Nanobody variants against an Acinetobacter CdiI immunity protein

The target was a CdiI immunity protein domain-containing protein from Acinetobacter.

Target sequence: MNNDQVPTISEWGEIDKFDYDLQYAFDKYIDKSIDDMVEMLRSSLMERAFELQYMPDKVFNYYILGLKNILK

Starting nanobody (the initial reference), numbered sequentially: DVQLVESGGGLVQPGGSLRLSCAASGDISGILAVGWYRQAPGKQRELVATIFPDGGTDYADSVKGRFTISRDNAKNTVYLQMNSLRPEDTAVYYCNALVFIGGNSLKFYWGQGTLVTVSS

Predicted starting complex, target first:
């Protein structure tokens, strides 16, 4: 299940204090599984697409591939 | 690239109905969501309805109960059934797709829009 592979703090990496976009994504998504986020993403995906793009590659892939799998 | 073509707009009396169509073509395998937006003259564009590949839907409060978004997978077409139309629904309606294009990238594709006028 995608829930078992929730991105770790290590996978988020070092967050530069001046990278406000990454910090914002981290604060919102840290410790949240794709299952935790799917309803929020479904209701607001068009508005939140840029949040996903701020993420480090591994974290982005976790949420986007999980979302595609849940949505089919 | 994804191409989106809207159709079905027109002039209708208050209380009437219209069905808009959005035909998608091109590399559609990455589509994460298809939405309808509308923009009235002098106003900001607003999201009206969204449909997901699994058939899930979401609506703005202003259209709940009156508008229905649906999909015909065989035709790669998304529909917006608009019932009980009001003058305030007058706008250009745009189809939009959010697509995962690979390489850690998401992209929006827009249609050219179709005009809906609700007037007595």
């Amino acid at each position: 299940m995608n829930n078992d592979q929730v991105p770790t703090i290590s996978e988020w990496g070092e967050i530069d204090k001046f990278d406000y976009d990454l910090q914002y994504a981290f604060d919102k998504y840290i410790d949240k599984s794709i299952d935790d986020m799917v309803e929020m993403l479904r209701s607001s995906l068009m508005e939140r697409a840029f949040e996903l793009q701020y993420m480090p590659d591994k974290v982005f892939n976790y949420y986007i591939l999980g979302l595609k799998n849940i949505l089919k | 690239d994804v191409q989106l073509v809207e159709s079905g707009g027109g002039l209708v009396q208050p209380g009437g109905s219209l069905r808009l169509s959005c035909a998608a073509s091109g590399d559609i395998s990455g589509i994460l969501a298809v939405g309808w937006y509308r923009q009235a003259p002098g106003k900001q564009r607003e999201l009206v309805a969204t449909i997901f590949p699994d058939g899930g839907t979401d609506y703005a409060d202003s259209v709940k109960g009156r508008f229905t978004i649906s999909r015909d997978n065989a035709k790669n077409t998304v529909y917006l059934q608009m019932n009980s139309l009001r003058p305030e629904d007058t706008a250009v309606y745009y189809c939009n797709a959010l697509v995962f294009i690979g390489g850690n990238s998401l992209k929006f594709y827009w249609g050219q829009g179709t005009l809906v006028t609700v007037s007595s």

All structures and binding effects described here were predicted, and none was measured.

Variant 1. P53I/N96V was predicted to weaken binding greatly. In the reference, binder Pro53 in CDR2 rested on target Leu71, while binder Asn96 in CDR3 only grazed target Met46. The variant could not be placed reliably on the target. Removing proline may have relaxed a useful loop shape, but the two replacements could not be separated.

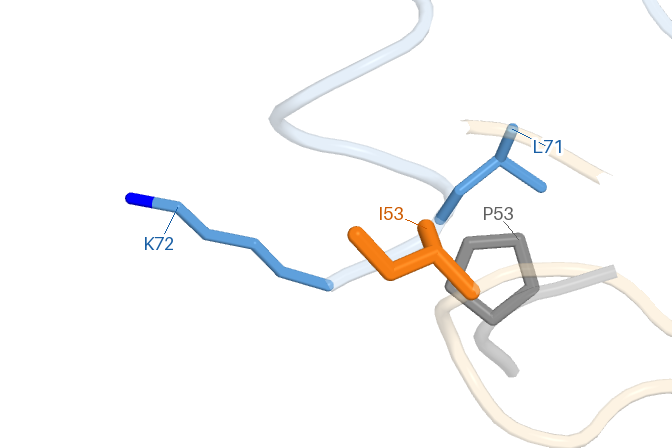
P53I beside target Leu71 and Lys72, with the old side chain gray, the new one orange and target residues blue. Only one of the repeated predictions is pictured each time, with dashes for its possible hydrogen bonds; the text follows the consensus of the predictions, so the two can differ.

Variant 2. V34F/D54Y probably bound far more loosely than the reference, and its modeled position was uncertain. Binder Asp54 in CDR2 had formed a salt bridge with target Arg42 and met target Leu71 through both packing and a backbone-to-backbone hydrogen bond. Tyrosine lacks the charge for that bridge, a plausible cost. The other replacement added bulk at CDR1 Val34, which had scarcely reached target Met46.

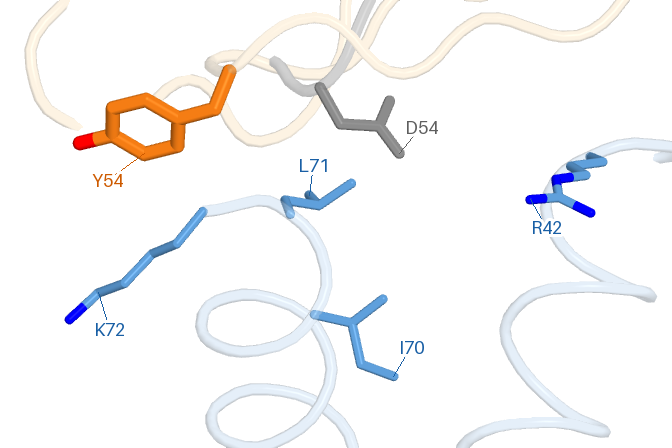
D54Y with target Arg42, Ile70, Leu71 and Lys72.

Variant 3. When P53T/F100L was modeled, the complex was destabilized. Binder Phe100 in CDR3 had lain against target Phe60 and Ile64, a nonpolar surface that leucine could in principle also cover. Threonine put a polar group in place of the proline facing target Leu71. No dependable arrangement emerged to show which change mattered.

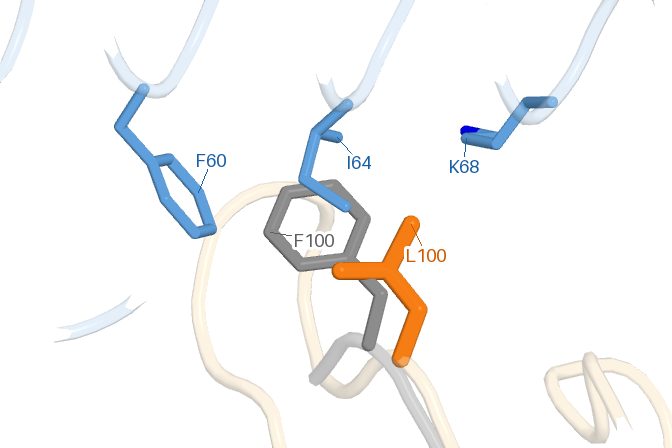
F100L with target Phe60, Ile64 and Lys68.

Variant 4. With A33G/F100L, predicted recognition of the target deteriorated, and the binding mode was unresolved. Binder Ala33 in CDR1 had lightly touched target Leu45 and Met46. Glycine removed its methyl group and may have made the loop more flexible. Although F100L appeared again, it had not been tested alone and could not be assigned the loss.

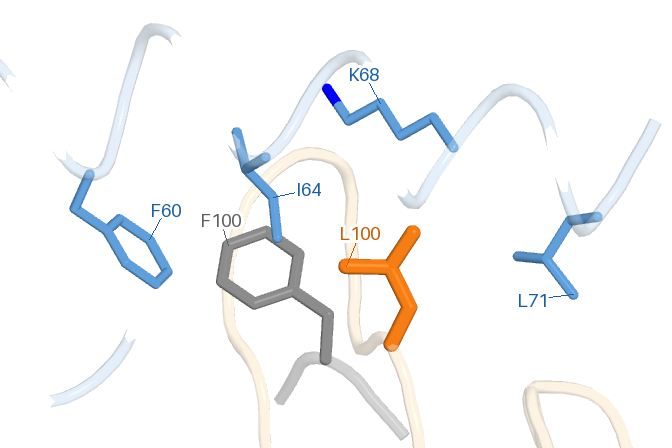
F100L with target Phe60, Ile64, Lys68 and Leu71.

Variant 5. The modeled grip of the A33T/D54S variant loosened, leaving no trustworthy placement. Serine at binder position 54 was too short and uncharged to reproduce the salt bridge with target Arg42. Threonine at binder position 33 also brought a hydroxyl near the nonpolar target residues Leu45 and Met46. Either change could have contributed.

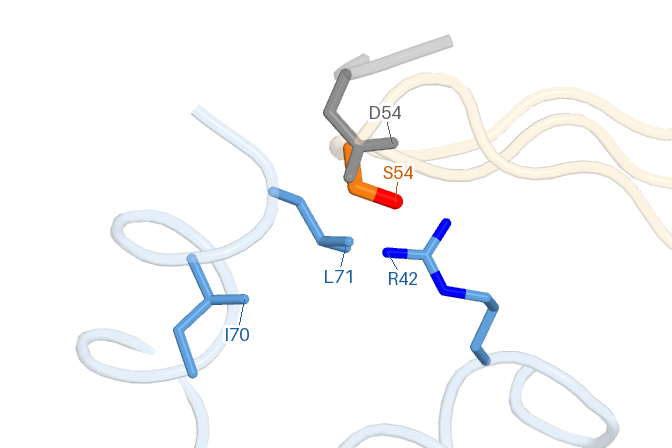
D54S, with the variant laid onto the reference pose, near target Arg42, Ile70 and Leu71.

Variant 6. D54S/N96L sharply weakened predicted binding, again without a settled orientation. The charge partner of target Arg42 was missing, and leucine replaced the binder asparagine near target Met46. The drop exceeded that of A33T/D54S, suggesting that the accompanying replacement also mattered.

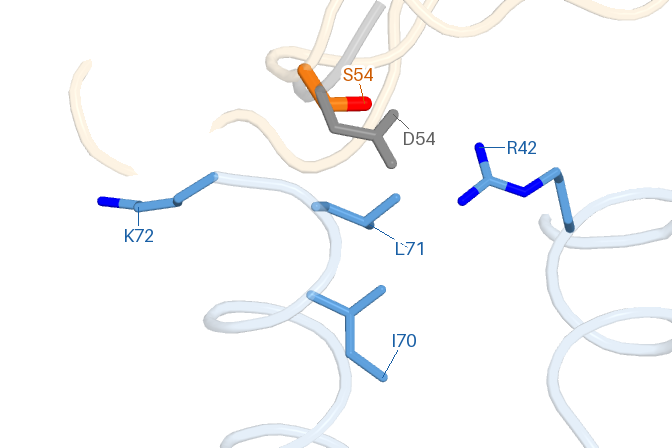
D54S with target Arg42, Ile70, Leu71 and Lys72.

Variant 7. N104R/F108H was probably tighter than the reference. In CDR3, binder Asn104 had hydrogen-bonded to target Asp57 and packed against it and Phe60. The longer, positive Arg104 kept that packing, formed a salt bridge with Asp57 and hydrogen-bonded to the backbone of target Gln53 and Met55; its own backbone also bonded to Gln53. Binder Phe108 had covered target Met46 and Ala49, whereas His108 gave up Ala49 but stayed on Met46 and hydrogen-bonded to its backbone. Elsewhere, binder Asp58 gained contact with target Arg42, and binder Leu32 drew away from target Ile64 and Lys68. The added polar interactions plausibly explained the gain, and the variant became the reference.

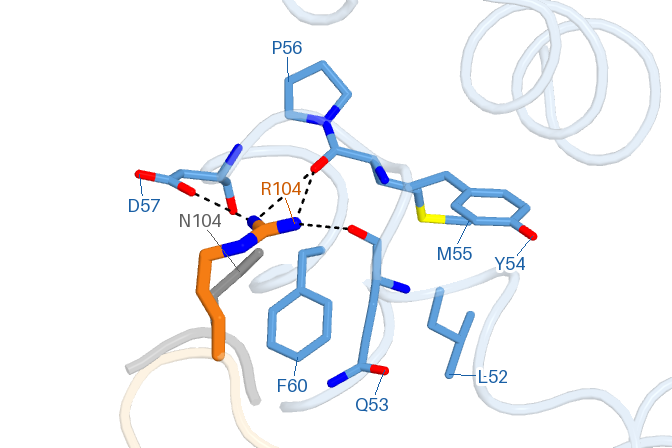
N104R among target Gln53, Met55, Asp57 and Phe60.

Variant 8. Modeling L98M/S105T strongly destabilized the complex, whose geometry became uncertain. Binder Leu98 in CDR3 had packed on target Leu45 and Ala49, while binder Ser105 only brushed target Gln53. Flexible methionine may have fitted this helical surface less well than branched leucine, but the old contacts did not explain so large an effect from such conservative changes.

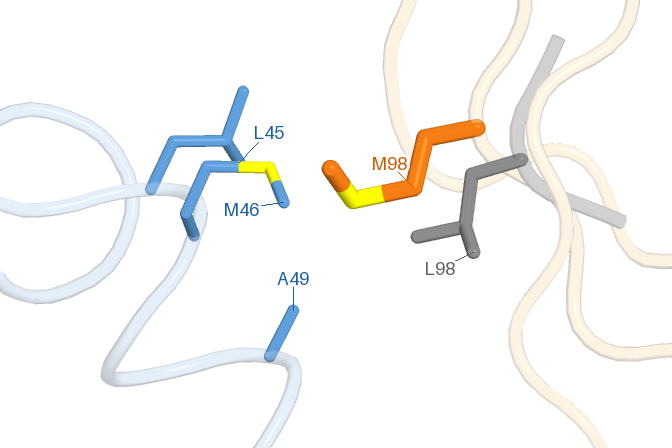
L98M with target Leu45, Met46 and Ala49.

Variant 9. Under D54N/L106N, recognition was expected to deteriorate severely, and no reliable complex was obtained. Asparagine preserved the approximate shape of binder Asp54 but not its charge toward target Arg42. Binder Leu106 in CDR3 had nestled among target Ala49, Leu52, Gln53 and Phe60, a largely hydrophobic site likely to disfavor an amide.

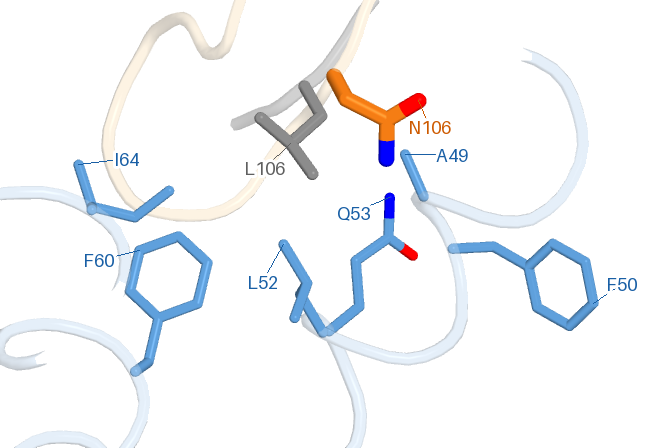
L106N among target Ala49, Leu52, Gln53, Phe60 and Ile64.

Variant 10. The predicted grip of the L32M/G103W variant tightened. Binder Leu32 in CDR1 had only skimmed target Leu45, Ile64, Lys68 and Leu71, whereas Met32 packed on target Leu67 and Lys68, perhaps helped by its longer reach. In CDR3, Gly103 had grazed target Phe60, and Trp103 made no persistent contact. Binder Leu106 gained target Ile64, while binder Phe52 lost target Leu45. The contacts pointed toward methionine, although its effect was not isolated. Both replacements entered the reference.

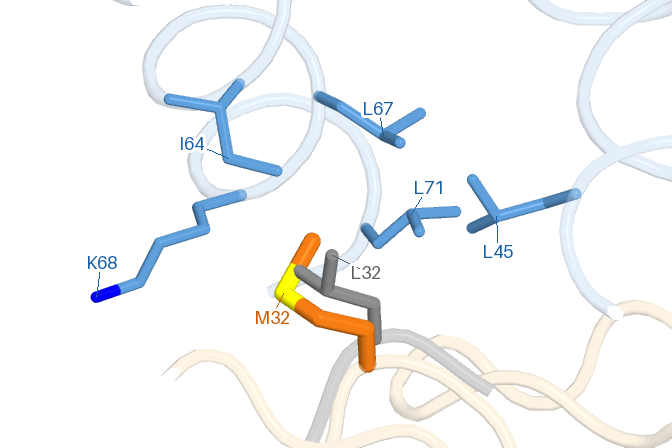
L32M with target Leu45, Ile64, Leu67, Lys68 and Leu71.

Variant 11. T50N/D54K was predicted to weaken binding greatly and gave no credible docking arrangement. Lysine reversed the charge at binder position 54, presumably repelling target Arg42. Asparagine also removed the methyl group of CDR2 Thr50, a residue that had packed against target Met46.

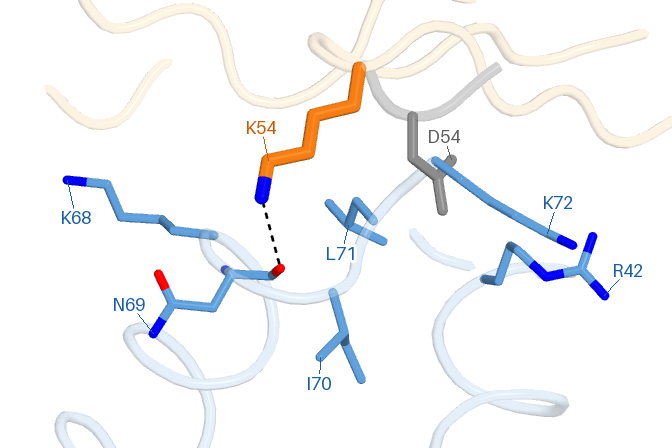
D54K with target Arg42, Lys68, Leu71 and Lys72.

Variant 12. T50A/L106F was probably far looser than the reference, with its position on the target undetermined. Binder Leu106 had fitted against target Leu52, Phe60 and Ile64. Phenylalanine remained hydrophobic, but its rigid ring may have been too large. Alanine simultaneously shortened the binder side chain resting on target Met46, so the cause remained ambiguous.

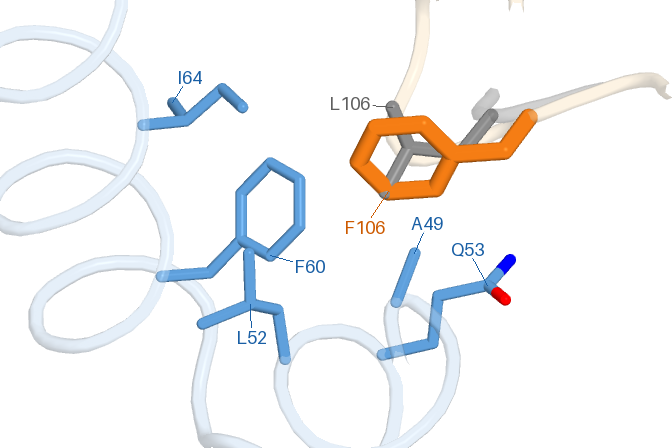
L106F among target Ala49, Leu52, Gln53, Phe60 and Ile64.

Variant 13. When F100L/W103G was modeled, the complex was stabilized. Binder Phe100 had contacted target Phe60, Ile64 and Lys68, and Leu100 retained the two hydrophobic partners. The restored Gly103 lightly touched target Phe60 and Asn61, where tryptophan had held no lasting contact. Binder framework Tyr37 gained a hydrogen bond to target Glu47, while binder Arg104 lost its packing on target Asp57. Leucine was thus acceptable at position 100 here, suggesting that variants 3 and 4 suffered from their other replacements or their different background. This variant became the reference.

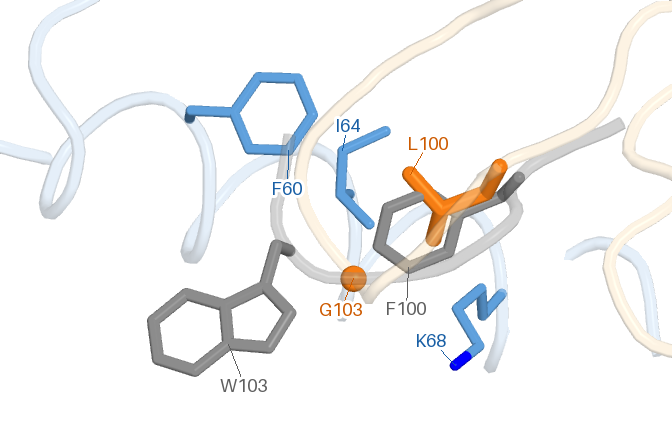
F100L/W103G near target Phe60, Ile64 and Lys68.

Variant 14. With P53A/H108F, predicted recognition deteriorated markedly. Binder Ala53 did not maintain proline's contact with target Leu71. Binder Phe108 packed on target Leu45, Met46 and Ala49 but could not supply histidine's hydrogen bond to the Met46 backbone. Binder Ala33 also lost target Met46, and binder Tyr37 lost both its packing and its hydrogen bond with target Glu47. Broader nonpolar contact at position 108 apparently did not offset these losses.

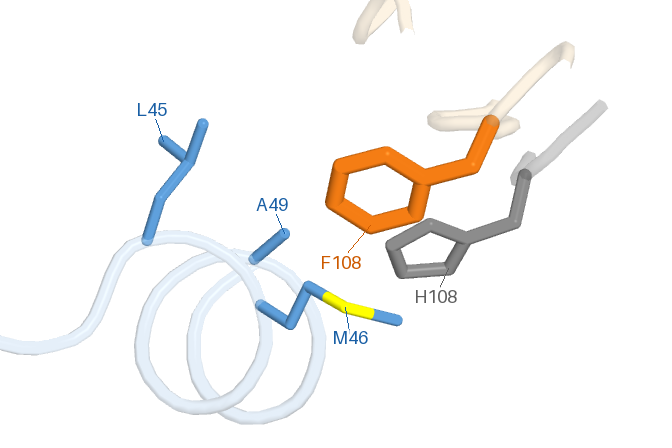
H108F with target Leu45, Met46 and Ala49.

Variant 15. The computed grip of the G35A/L100V variant loosened. In CDR1, Ala35 packed on target Met46, which glycine had hardly touched. Binder Leu98 also gained Met46, but binder Ala33 and Leu47 lost it, suggesting a rearrangement around the added methyl group. Binder Val100 appeared too short to hold target Phe60 and Ile64 as leucine and phenylalanine had, and binder Leu106 lost Ile64 too.

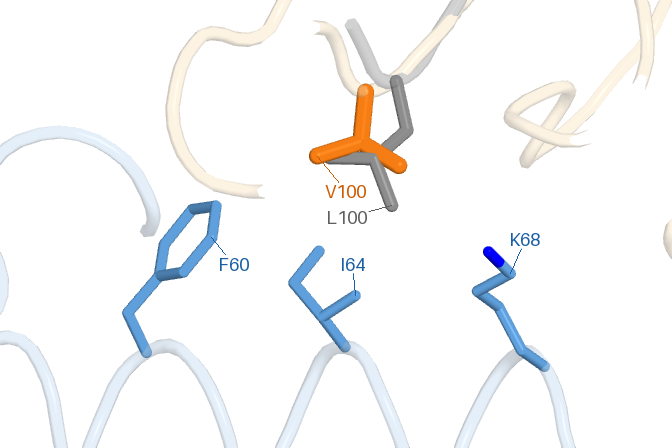
L100V with target Phe60, Ile64 and Lys68.

Variant 16. G56E/L106Q greatly weakened predicted binding and left the complex poorly defined. Binder Leu106 had packed on target Ala49, Leu52, Phe60 and Ile64, with a backbone hydrogen bond to target Gln53. Glutamine, like asparagine earlier, probably suited this hydrophobic site poorly. CDR2 Gly56 had just reached target Arg42, where glutamate offered a complementary charge but may have strained the loop.

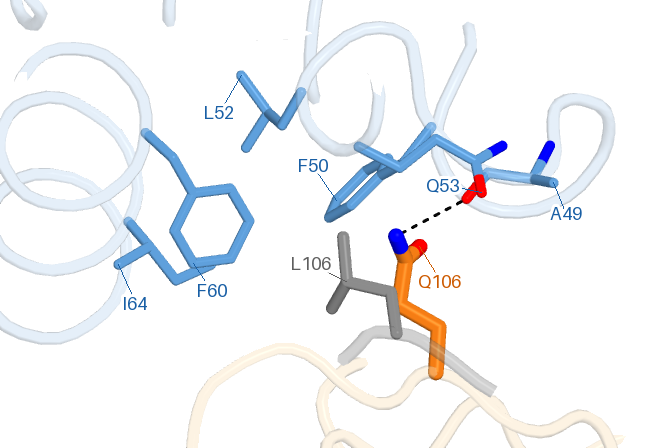
L106Q among target Ala49, Leu52, Gln53, Phe60 and Ile64.

Variant 13 was the best design overall. It differed from the start by L32M/F100L/N104R/F108H and was predicted to bind far better, with a confidently modeled interface.

Final sequence: DVQLVESGGGLVQPGGSLRLSCAASGDISGIMAVGWYRQAPGKQRELVATIFPDGGTDYADSVKGRFTISRDNAKNTVYLQMNSLRPEDTAVYYCNALVLIGGRSLKHYWGQGTLVTVSS

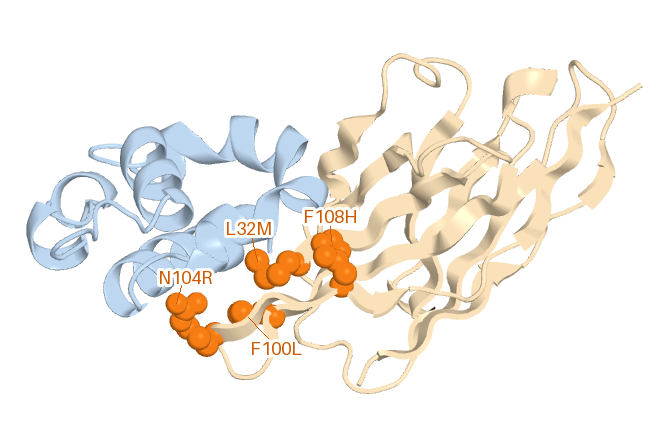
The final complex, with the target pale blue, the binder pale orange and side chains differing from the start as orange spheres.

The predictions favored a hydrophobic center flanked by complementary charges. Binder leucines at 98, 100 and 106 covered target Leu45, Ala49, Leu52, Phe60 and Ile64, while binder Met32 reached target Leu67 and Lys68, and binder Phe52 and Pro53 rested on target Leu71. An acidic residue at binder position 54 suited target Arg42, and arginine at 104 suited target Asp57 and the nearby backbone. Around target Met46, the favored design kept binder Ala33, Gly35, Leu47, Thr50 and Asn96, with hydrogen bonds from binder His108 to the Met46 backbone and from binder Tyr37 to target Glu47.

Because replacements were always paired, individual preferences remained inferences. The predictions argued most consistently against removing the charge of binder Asp54, replacing Pro53, or putting a polar or aromatic side chain at 106. They gave more limited grounds for avoiding valine at 100 and changes to the binder residues surrounding target Met46.